Q: What is the target?

A: It is a DUF488 domain-containing protein from the Terrabacteria group, possibly just one domain of it. The structures and binding effects described here are computed estimates that experiments would have to confirm.

Q: The target sequence is: MGMRSYPQVYSIGHSNHSEMRFIRLLQLHSIEAVVDVRSRPFSKHAPHFNYEHLKNLENEYNIAYYYLGQQLGGFPDDPDVYSETGKVIYERVCQKQYFVDAVNALLLLPHSRIVIMCSEEDPNACHRAKLIAAYLLRHHGVDTKHILSDGSLHSESERQKGHTLSLFEEYSYGTSRKSGRRE

The starting design, a 90-residue minibinder, is: MARRRRRRRENAGDEDEAKQLAELLAIASRFLKRLSELSKDSHDDDEDDDRYNRAPRDNYESLVRILLREALQALEEAEQRRRRRRRRRQ

This is the structural model for those sequences.
């Protein structure tokens, strides 16, 4: 034995958050490291999420930064994982040694709480949930906690079941009259 | 018979540790190969490529260092457990 337990894994989309909002979302959940899983770690519209800026997180906020987008990205440089229409086939990606190795390296990071990060706000629209978090749950029993834009958490197991969204939809439908309440 | 069962259980634990170490080293080796491939691609790429579109090279070295540190730590812990077992038998 001699191996430490796996980190707790979170996910986040950087979206168009300001740097300060992004940092506060991470701090709310005591995140120690960001694992960038973007195939291209650049954003023209939010340059504070370019990898050159993000690599300084450790000095400014004591949050480590790792880039695994070449192995875990949503648009791999591997023609073998694409369909005839040019869409990525996640089932093929999951079988690739570069993907498996990167997931194993991610789980060996020396941190208690890590976050995998891509650009998309909604985890249902992003490979971080549909590929990486799904794989972690199925093959490692790791239930990724998706950090939503309001700071709340939605687990990958809940995302796959759809139960939490259905309850929120029933609640919203039944409670929209609840208020005209001022906050 | 109890000594023999205890000895087999200890050997099974040592086998698991060796397998974990081998897996860590294999992962680190493949990452080193990947890092070498990225260095070669950078030299052969079109000079017009935006450097911001490339993976950070130093980050892969950091990952390899982490994997090697974990492997060394696992080896040291296994050695300490073996030393403690030997002392208790004396």
């Amino acid at each position: 034995m001699g191996m430490r337990s796996y980190p707790q894994v979170y996910s986040i989309g950087h979206s168009n958050h300001s740097e300060m909002r992004f940092i506060r979302l991470l701090q709310l959940h005591s995140i120690e490291a960001v694992v960038d899983v973007r195939s291209r770690p650049f954003s023209k519209h939010a340059p504070h999420f370019n990898y050159e800026h993000l690599k300084n997180l450790e000095n400014e906020y004591n949050i480590a930064y790792y880039y695994l987008g070449q192995q875990l990205g949503g648009f791999p440089d591997d023609p073998d994982v694409y369909s005839e229409t040019g869409k990525v086939i996640y089932e093929r990606v999951c079988q690739k040694q570069y993907f498996v190795d990167a997931v194993n390296a991610l789980l060996l990071l020396p941190h208690s709480r890590i976050v995998i990060m891509c650009s998309e706000e909604d985890p249902n629209a992003c490979h971080r949930a549909k590929l990486i978090a799904a794989y972690l749950l199925r093959h490692h029993g790791v239930d990724t906690k998706h950090i939503l834009s309001d700071g709340s958490l939605h687990s990958e197991s809940e995302r796959q079941k759809g139960h939490t969204l259905s309850l929120f939809e029933e609640y919203s439908y039944g409670t929209s009259r609840k208020s005209g309440r001022r906050e | 018979m109890a000594r023999r069962r205890r000895r087999r259980r200890e050997n099974a634990g040592d086998e698991d540790e060796a397998k974990q170490l081998a897996e860590l080293l294999a992962i680190a080796s493949r990452f080193l190969k990947r890092l070498s491939e990225l260095s070669k691609d950078s030299h052969d790429d079109d000079e017009d490529d935006d450097r911001y579109n490339r993976a950070p090279r130093d980050n892969y070295e950091s990952l390899v260092r982490i994997l090697l540190r974990e492997a060394l730590q696992a080896l040291e812990e296994a050695e300490q457990r073996r030393r403690r077992r030997r002392r208790r038998r004396q």

Where is the site?

A: The binder's two helices are modelled across a target surface that includes the F42 loop, the Y66 and Y67 strand, and the helix running through D101 to L108. Each design mutates the template, the best binder so far, and is compared with it.

Q: After R to A at position 30, N to F at 59, Y to H at 60 and E to Y at 77, does the binder bind more or less avidly?

A: Far less avidly, the prediction suggests. In the template, binder R30 forms a salt bridge with target D101, N59 lies against the target's Y66 and Y67, and Y60 against its Q70 and Q71, while E77 grazes its G2. The mutant cannot be placed reliably, and no single mutation can be blamed.

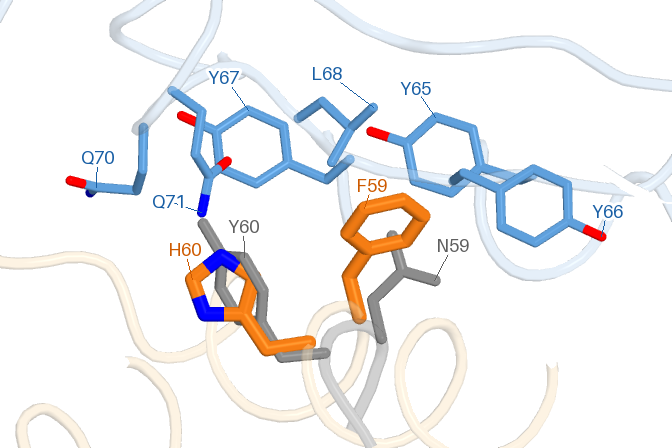
N to F at 59 and Y to H at 60 near target Y66, Y67, Q70 and Q71, with old side chains gray, new ones orange and target residues blue. Only one of the repeated predictions is pictured each time, with dashes for its possible hydrogen bonds; the description keeps to bonds found in a majority of the models.

Q: Does E to R at position 70 weaken or strengthen the grip?

A: Neither; the predicted grip is essentially unchanged. The binder gives up a salt bridge to target R4, but the arginine rests on target L108 and hydrogen-bonds to its backbone, which may compensate. The template keeps E70.

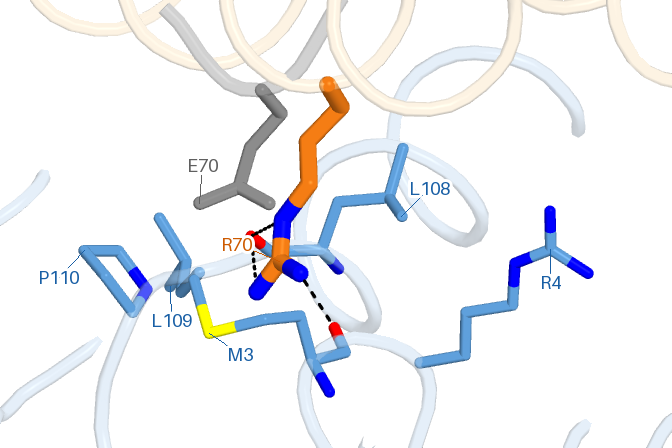
E to R at 70, with target R4, L108 and P110.

Q: Gain, loss or no change from R to E at position 54?

A: No real change is predicted. The arginine only brushes target Y51, and the glutamate finds no lasting partner, so charge here seems to matter little. Elsewhere, binder D58 gains a salt bridge to target K55, while binder L67 leaves target A105.

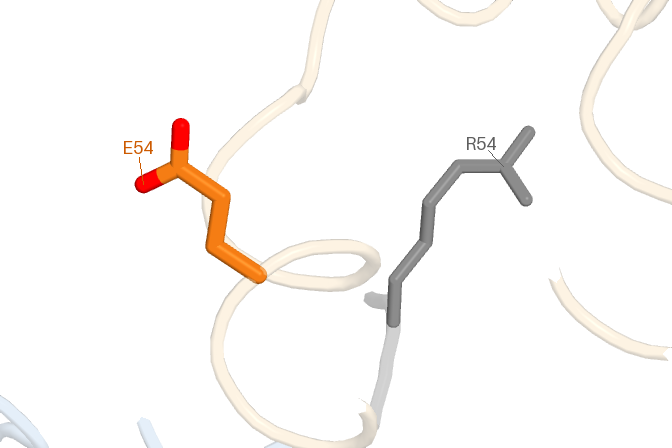
R to E at 54, with the old binder overlaid on the new pose and no target residue close enough to draw.

Q: With N to L at position 59, does the binder still hold on as well as before?

A: No, it is predicted to hold on less well. The asparagine sits against target Y66 and Y67, whereas the leucine variant has no dependable pose. Despite the aromatic neighbours, a branched hydrophobic side chain may fit poorly beside this strand.

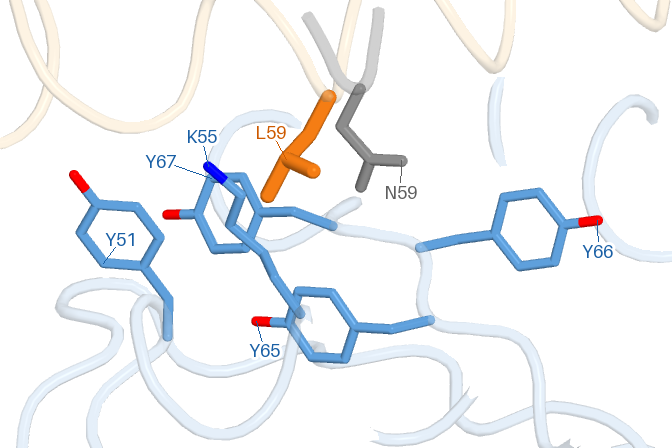
N to L at 59, with target Y51, K55, Y66 and Y67.

Q: How would I to E at position 66 change engagement with the target?

A: It weakens the predicted engagement. The isoleucine nestles against target Y66 and P110, and with glutamate the binder's placement becomes uncertain. Those rings probably need a nonpolar partner, since a carboxylate is costly to remove from water.

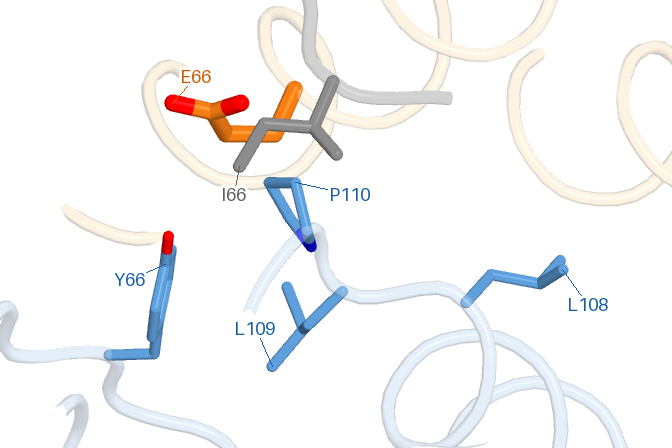
I to E at 66, with target Y66, L108 and P110.

Q: Does E to D at position 77 leave affinity intact?

A: Yes, computed affinity is intact. The glutamate skims target G2 and the shorter aspartate skims target M3, so this position appears peripheral. Binder R51 also comes to lie against target E52, with no evident benefit.

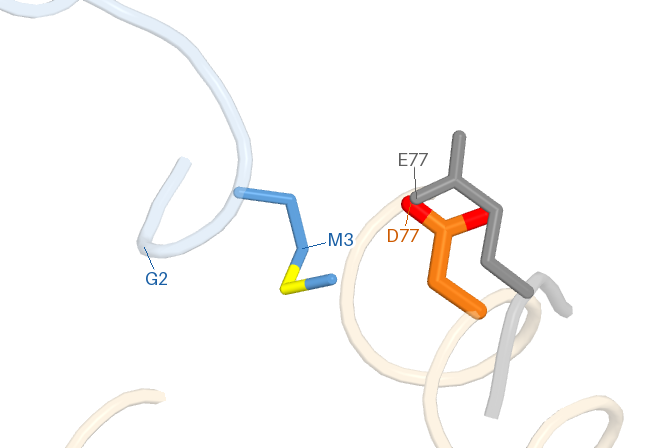
E to D at 77, with target G2 and M3.

Q: After L to R at position 67, E to G at 70, Q to L at 73 and R to G at 81, is binding more or less avid?

A: Much less avid, by prediction. Binder L67 originally covers target A105 and L108, E70 pairs with target R4, Q73 scarcely reaches it, and R81 has no regular partner. No trustworthy pose emerges for the mutant. A charge on that hydrophobic patch could hurt, as could helix-loosening glycines, but their effects cannot be separated.

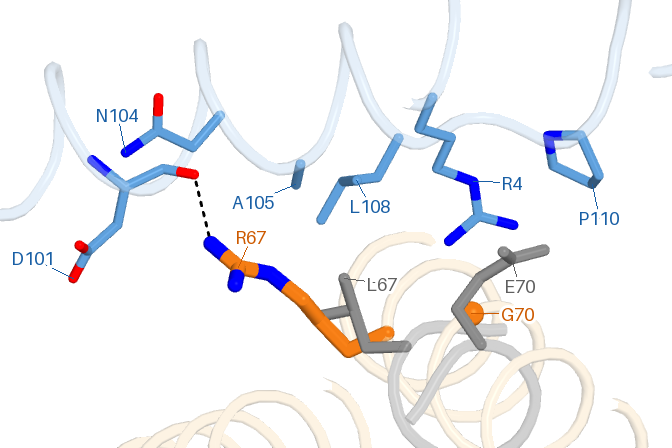
L to R at 67 and E to G at 70, with target R4, A105 and L108.

Q: Does R to V at position 51 weaken or strengthen the grip?

A: Neither, as modelled. The arginine has only glancing contact with target F42 and E52, and the valine settles against E52. This template apparently depends little on the arginine.

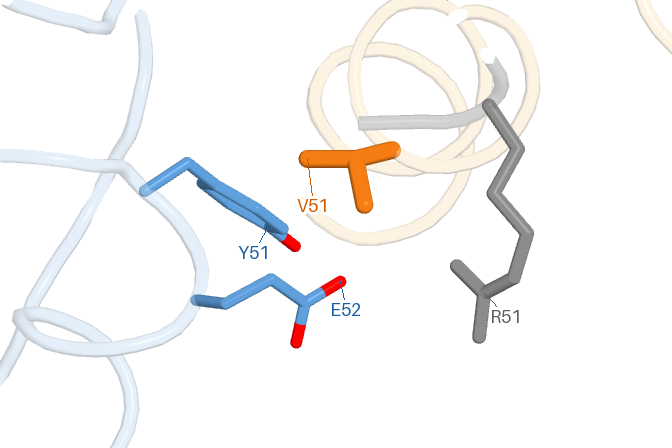
R to V at 51, with target Y51 and E52 and the old binder overlaid on the new pose.

Q: Gain, loss or no change from F to I at position 31?

A: A predicted loss. The phenylalanine presses against target L68 and D101, and the isoleucine variant cannot be positioned with confidence. Hydrophobicity alone seems insufficient; the ring's reach and flat shape probably matter.

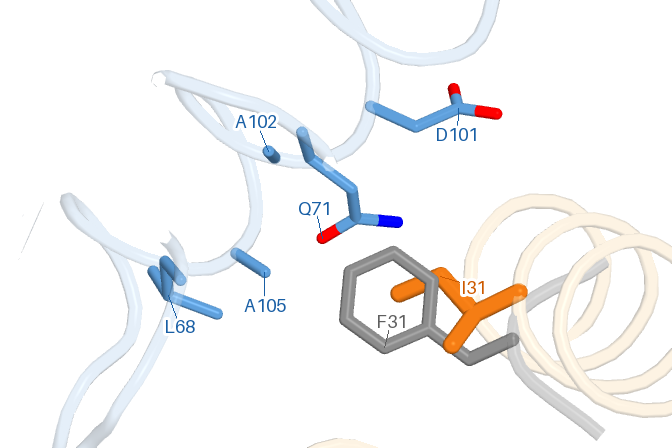
F to I at 31, with target L68, D101, A102 and A105.

Q: With E to V at position 17, Y to L at 52, N to Y at 59 and Y to V at 60, does the binder hold on as well?

A: No, its computed hold is weaker. In the template, E17 just reaches target M1, Y52 leans on target F42, and N59 and Y60 line the target stretch from Y66 to Q71. The new pose is uncertain. Tyrosine at 59 may fit badly, as leucine seems to, but the other mutations could contribute.

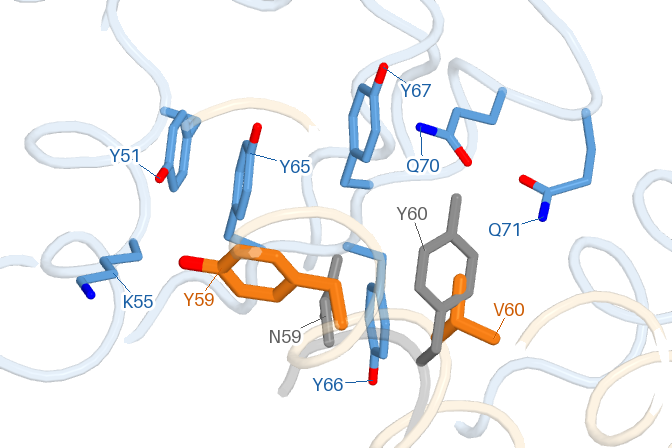
N to Y at 59 and Y to V at 60, with target Y66, Y67, Q70 and Q71.

Q: How would R to N at position 30 change engagement?

A: Engagement is expected to weaken. The arginine lies along target Q97 and forms a salt bridge with target D101, while the asparagine variant yields no convincing pose. A short, neutral amide presumably cannot replace that reach and charge.

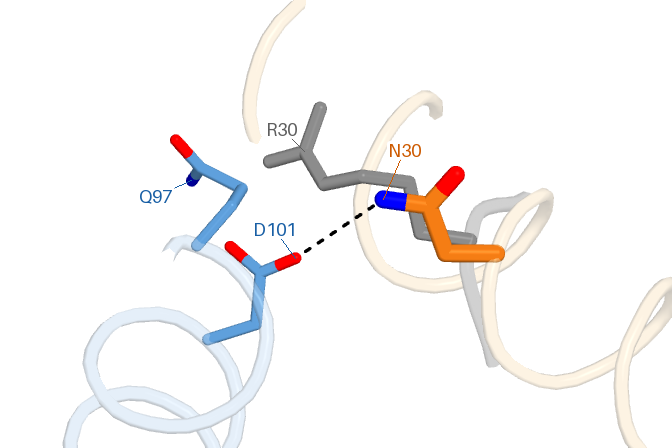
R to N at 30, with target Q97 and D101.

Q: Does A to I at position 74 leave affinity intact?

A: Yes, predicted affinity stays about level. The alanine hardly meets target M3, and the isoleucine makes no persistent contact, so its bulk seems unused. New contacts of binder Y52 with target P41 and binder D58 with target K55 bring no clear advantage.

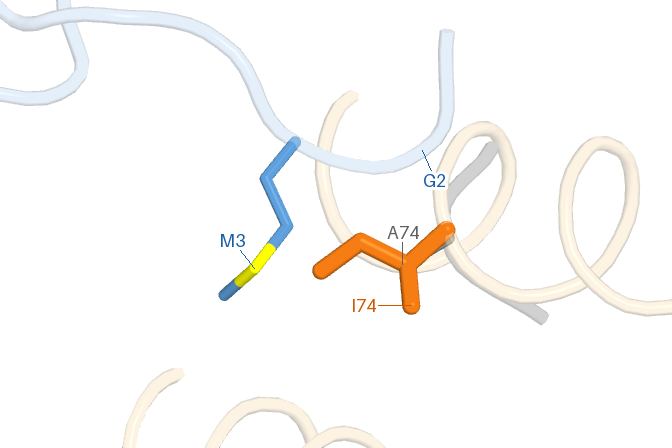
A to I at 74, with target G2 and M3.

Q: After N to S at position 59, does the binder bind more or less avidly?

A: Far more avidly, according to the prediction. Serine keeps the contacts with target Y66 and Y67 and adds a hydrogen bond to the Y67 backbone. Binder Y52 also meets target Q70, though binder L67 leaves target A105. A small hydroxyl side chain probably lets the helix sit snugly against the strand, which would also explain why every design with a bulky residue here fares poorly. This becomes the template.

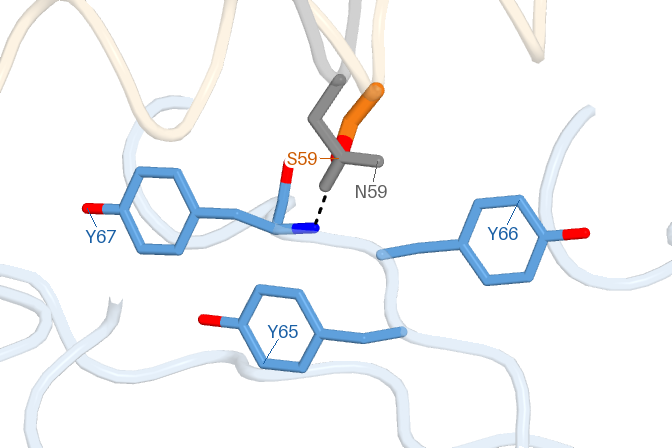
N to S at 59, with target Y65, Y66 and Y67.

Q: Do R to H at position 30, R to K at 51, Y to I at 60 and A to Q at 74 weaken or strengthen the grip?

A: They greatly weaken the predicted grip. Binder H30 touches target Y98 and hydrogen-bonds to target D101, but the salt bridge is gone. K51 loses this template's contact with target F42 and salt bridge to target E52, and I60 loses the tyrosine's hydrogen bonds to target Q70 and Q71. Q74 gains contact with target M3, while binder F31, Y52 and S59 shed contacts. The lost polar pairings are plausible causes, though none is isolated. The template stands.

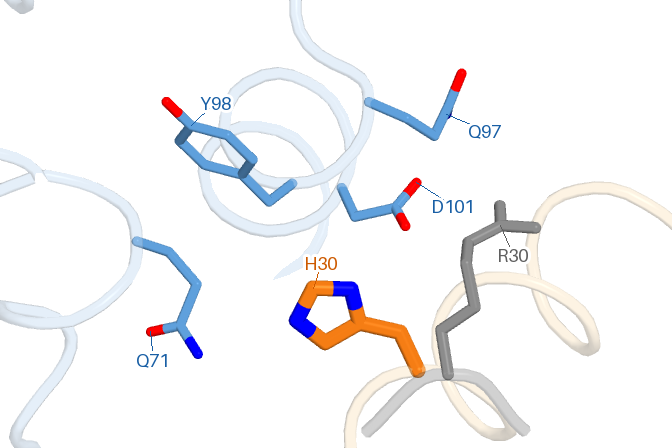
R to H at 30, with target Q97, Y98 and D101.

Q: Gain, loss or no change from R to Y at position 34, Y to V at 52, P to N at 56 and E to R at 70?

A: A predicted gain. Binder position 34 trades a hydrogen bond to target Q70 for one to target D101, with its ring against target Y98. Position 52 moves from Q70 to the target's R40 and F42. N56 keeps the proline's contacts with target Y67 and Q70 and hydrogen-bonds to Q70, which binder Y60 stops doing. R70 bonds to the target's L108 backbone, despite the like charge of target R4 nearby. Binder L24 and L67 also gain contact with L108.

The credit belongs to the set, although R70 alone makes little difference on the starting design. All four mutations enter the template.

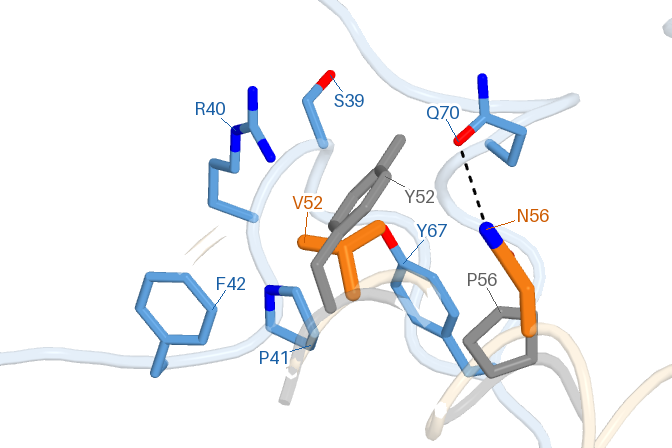
Y to V at 52 and P to N at 56, with target R40, F42, Y67 and Q70.

Q: With E to L at position 17, does the binder still hold on as well?

A: Yes, about as well in the prediction. The glutamate rests on target M1 and the leucine has no consistent partner, suggesting that this contact at the target's tip contributes little.

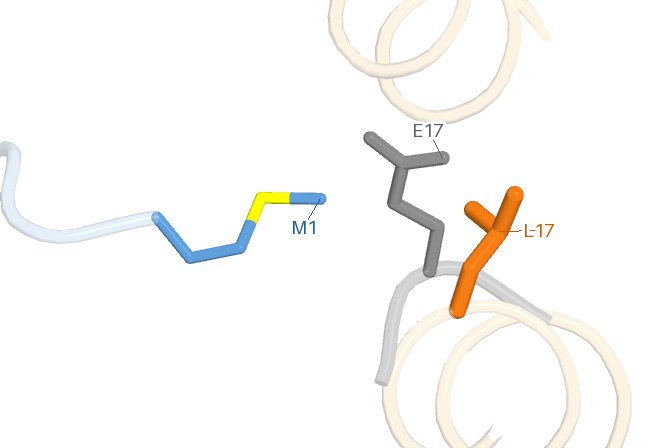
E to L at 17, with target M1.

Q: How would E to Q at position 17, L to F at 21, V to I at 52 and L to F at 67 change engagement?

A: Computed engagement is essentially unchanged. Binder positions 17 and 21 let go of target M1, and I52 meets target R40 and F42 just as valine does. F67 spreads from target L108 onto A105 and L109, and binder E23 and I27 gain contacts. However, binder D49 loses its salt bridge to target R40, and binder L63 and R70 lose some packing. These shifts may cancel, and the template stays.

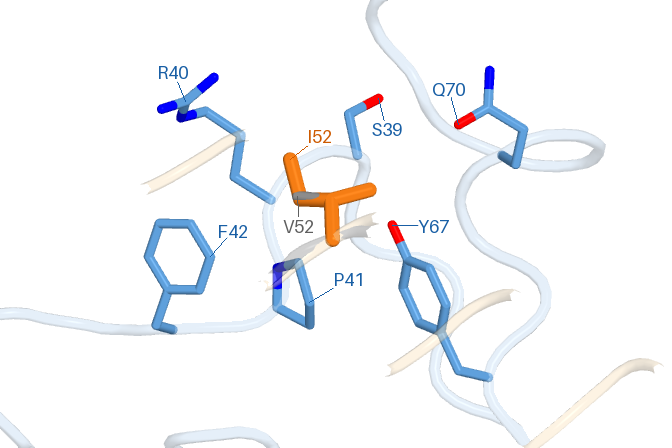
V to I at 52, with target R40, F42, Y67 and Q70.

Q: Which design is best overall?

A: The one carrying R to Y at 34, Y to V at 52, P to N at 56, N to S at 59 and E to R at 70. It is predicted to bind far better than the start, with a confidently modelled interface.

Its sequence is: MARRRRRRRENAGDEDEAKQLAELLAIASRFLKYLSELSKDSHDDDEDDDRVNRANRDSYESLVRILLRRALQALEEAEQRRRRRRRRRQ

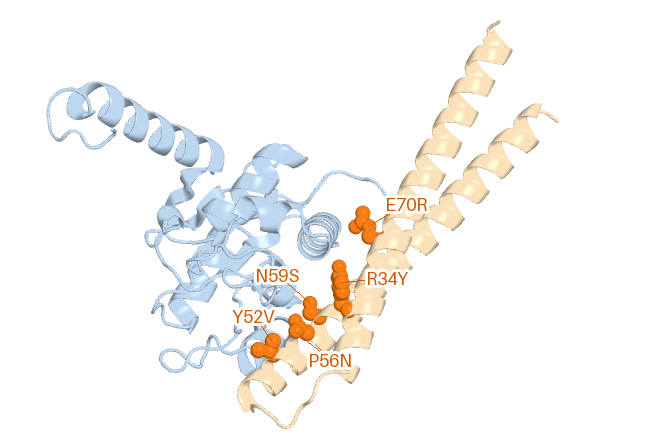
The whole final complex, with the target pale blue, the binder pale orange and side chains that differ from the start as orange spheres.

Q: What does this target want from a binder?

A: The predictions most clearly favor a small polar side chain, serine, at binder position 59, bonding to the target's Y67 backbone. They also favor arginine at 30 for target D101, an aromatic ring at 31 against target L68, and a hydrophobic residue at 66 against target Y66 and P110.

Evidence from combined mutations supports tyrosine at 60 beside target Q71, a hydrophobic residue at 67 over target L108, and Y34, V52, N56 and R70 as a group. Binder positions 17, 51, 54, 74 and 77 tolerate the single mutations tried. The predictions argue against bulk at 59, a short neutral residue at 30, losing the ring at 31 and a negative charge at 66.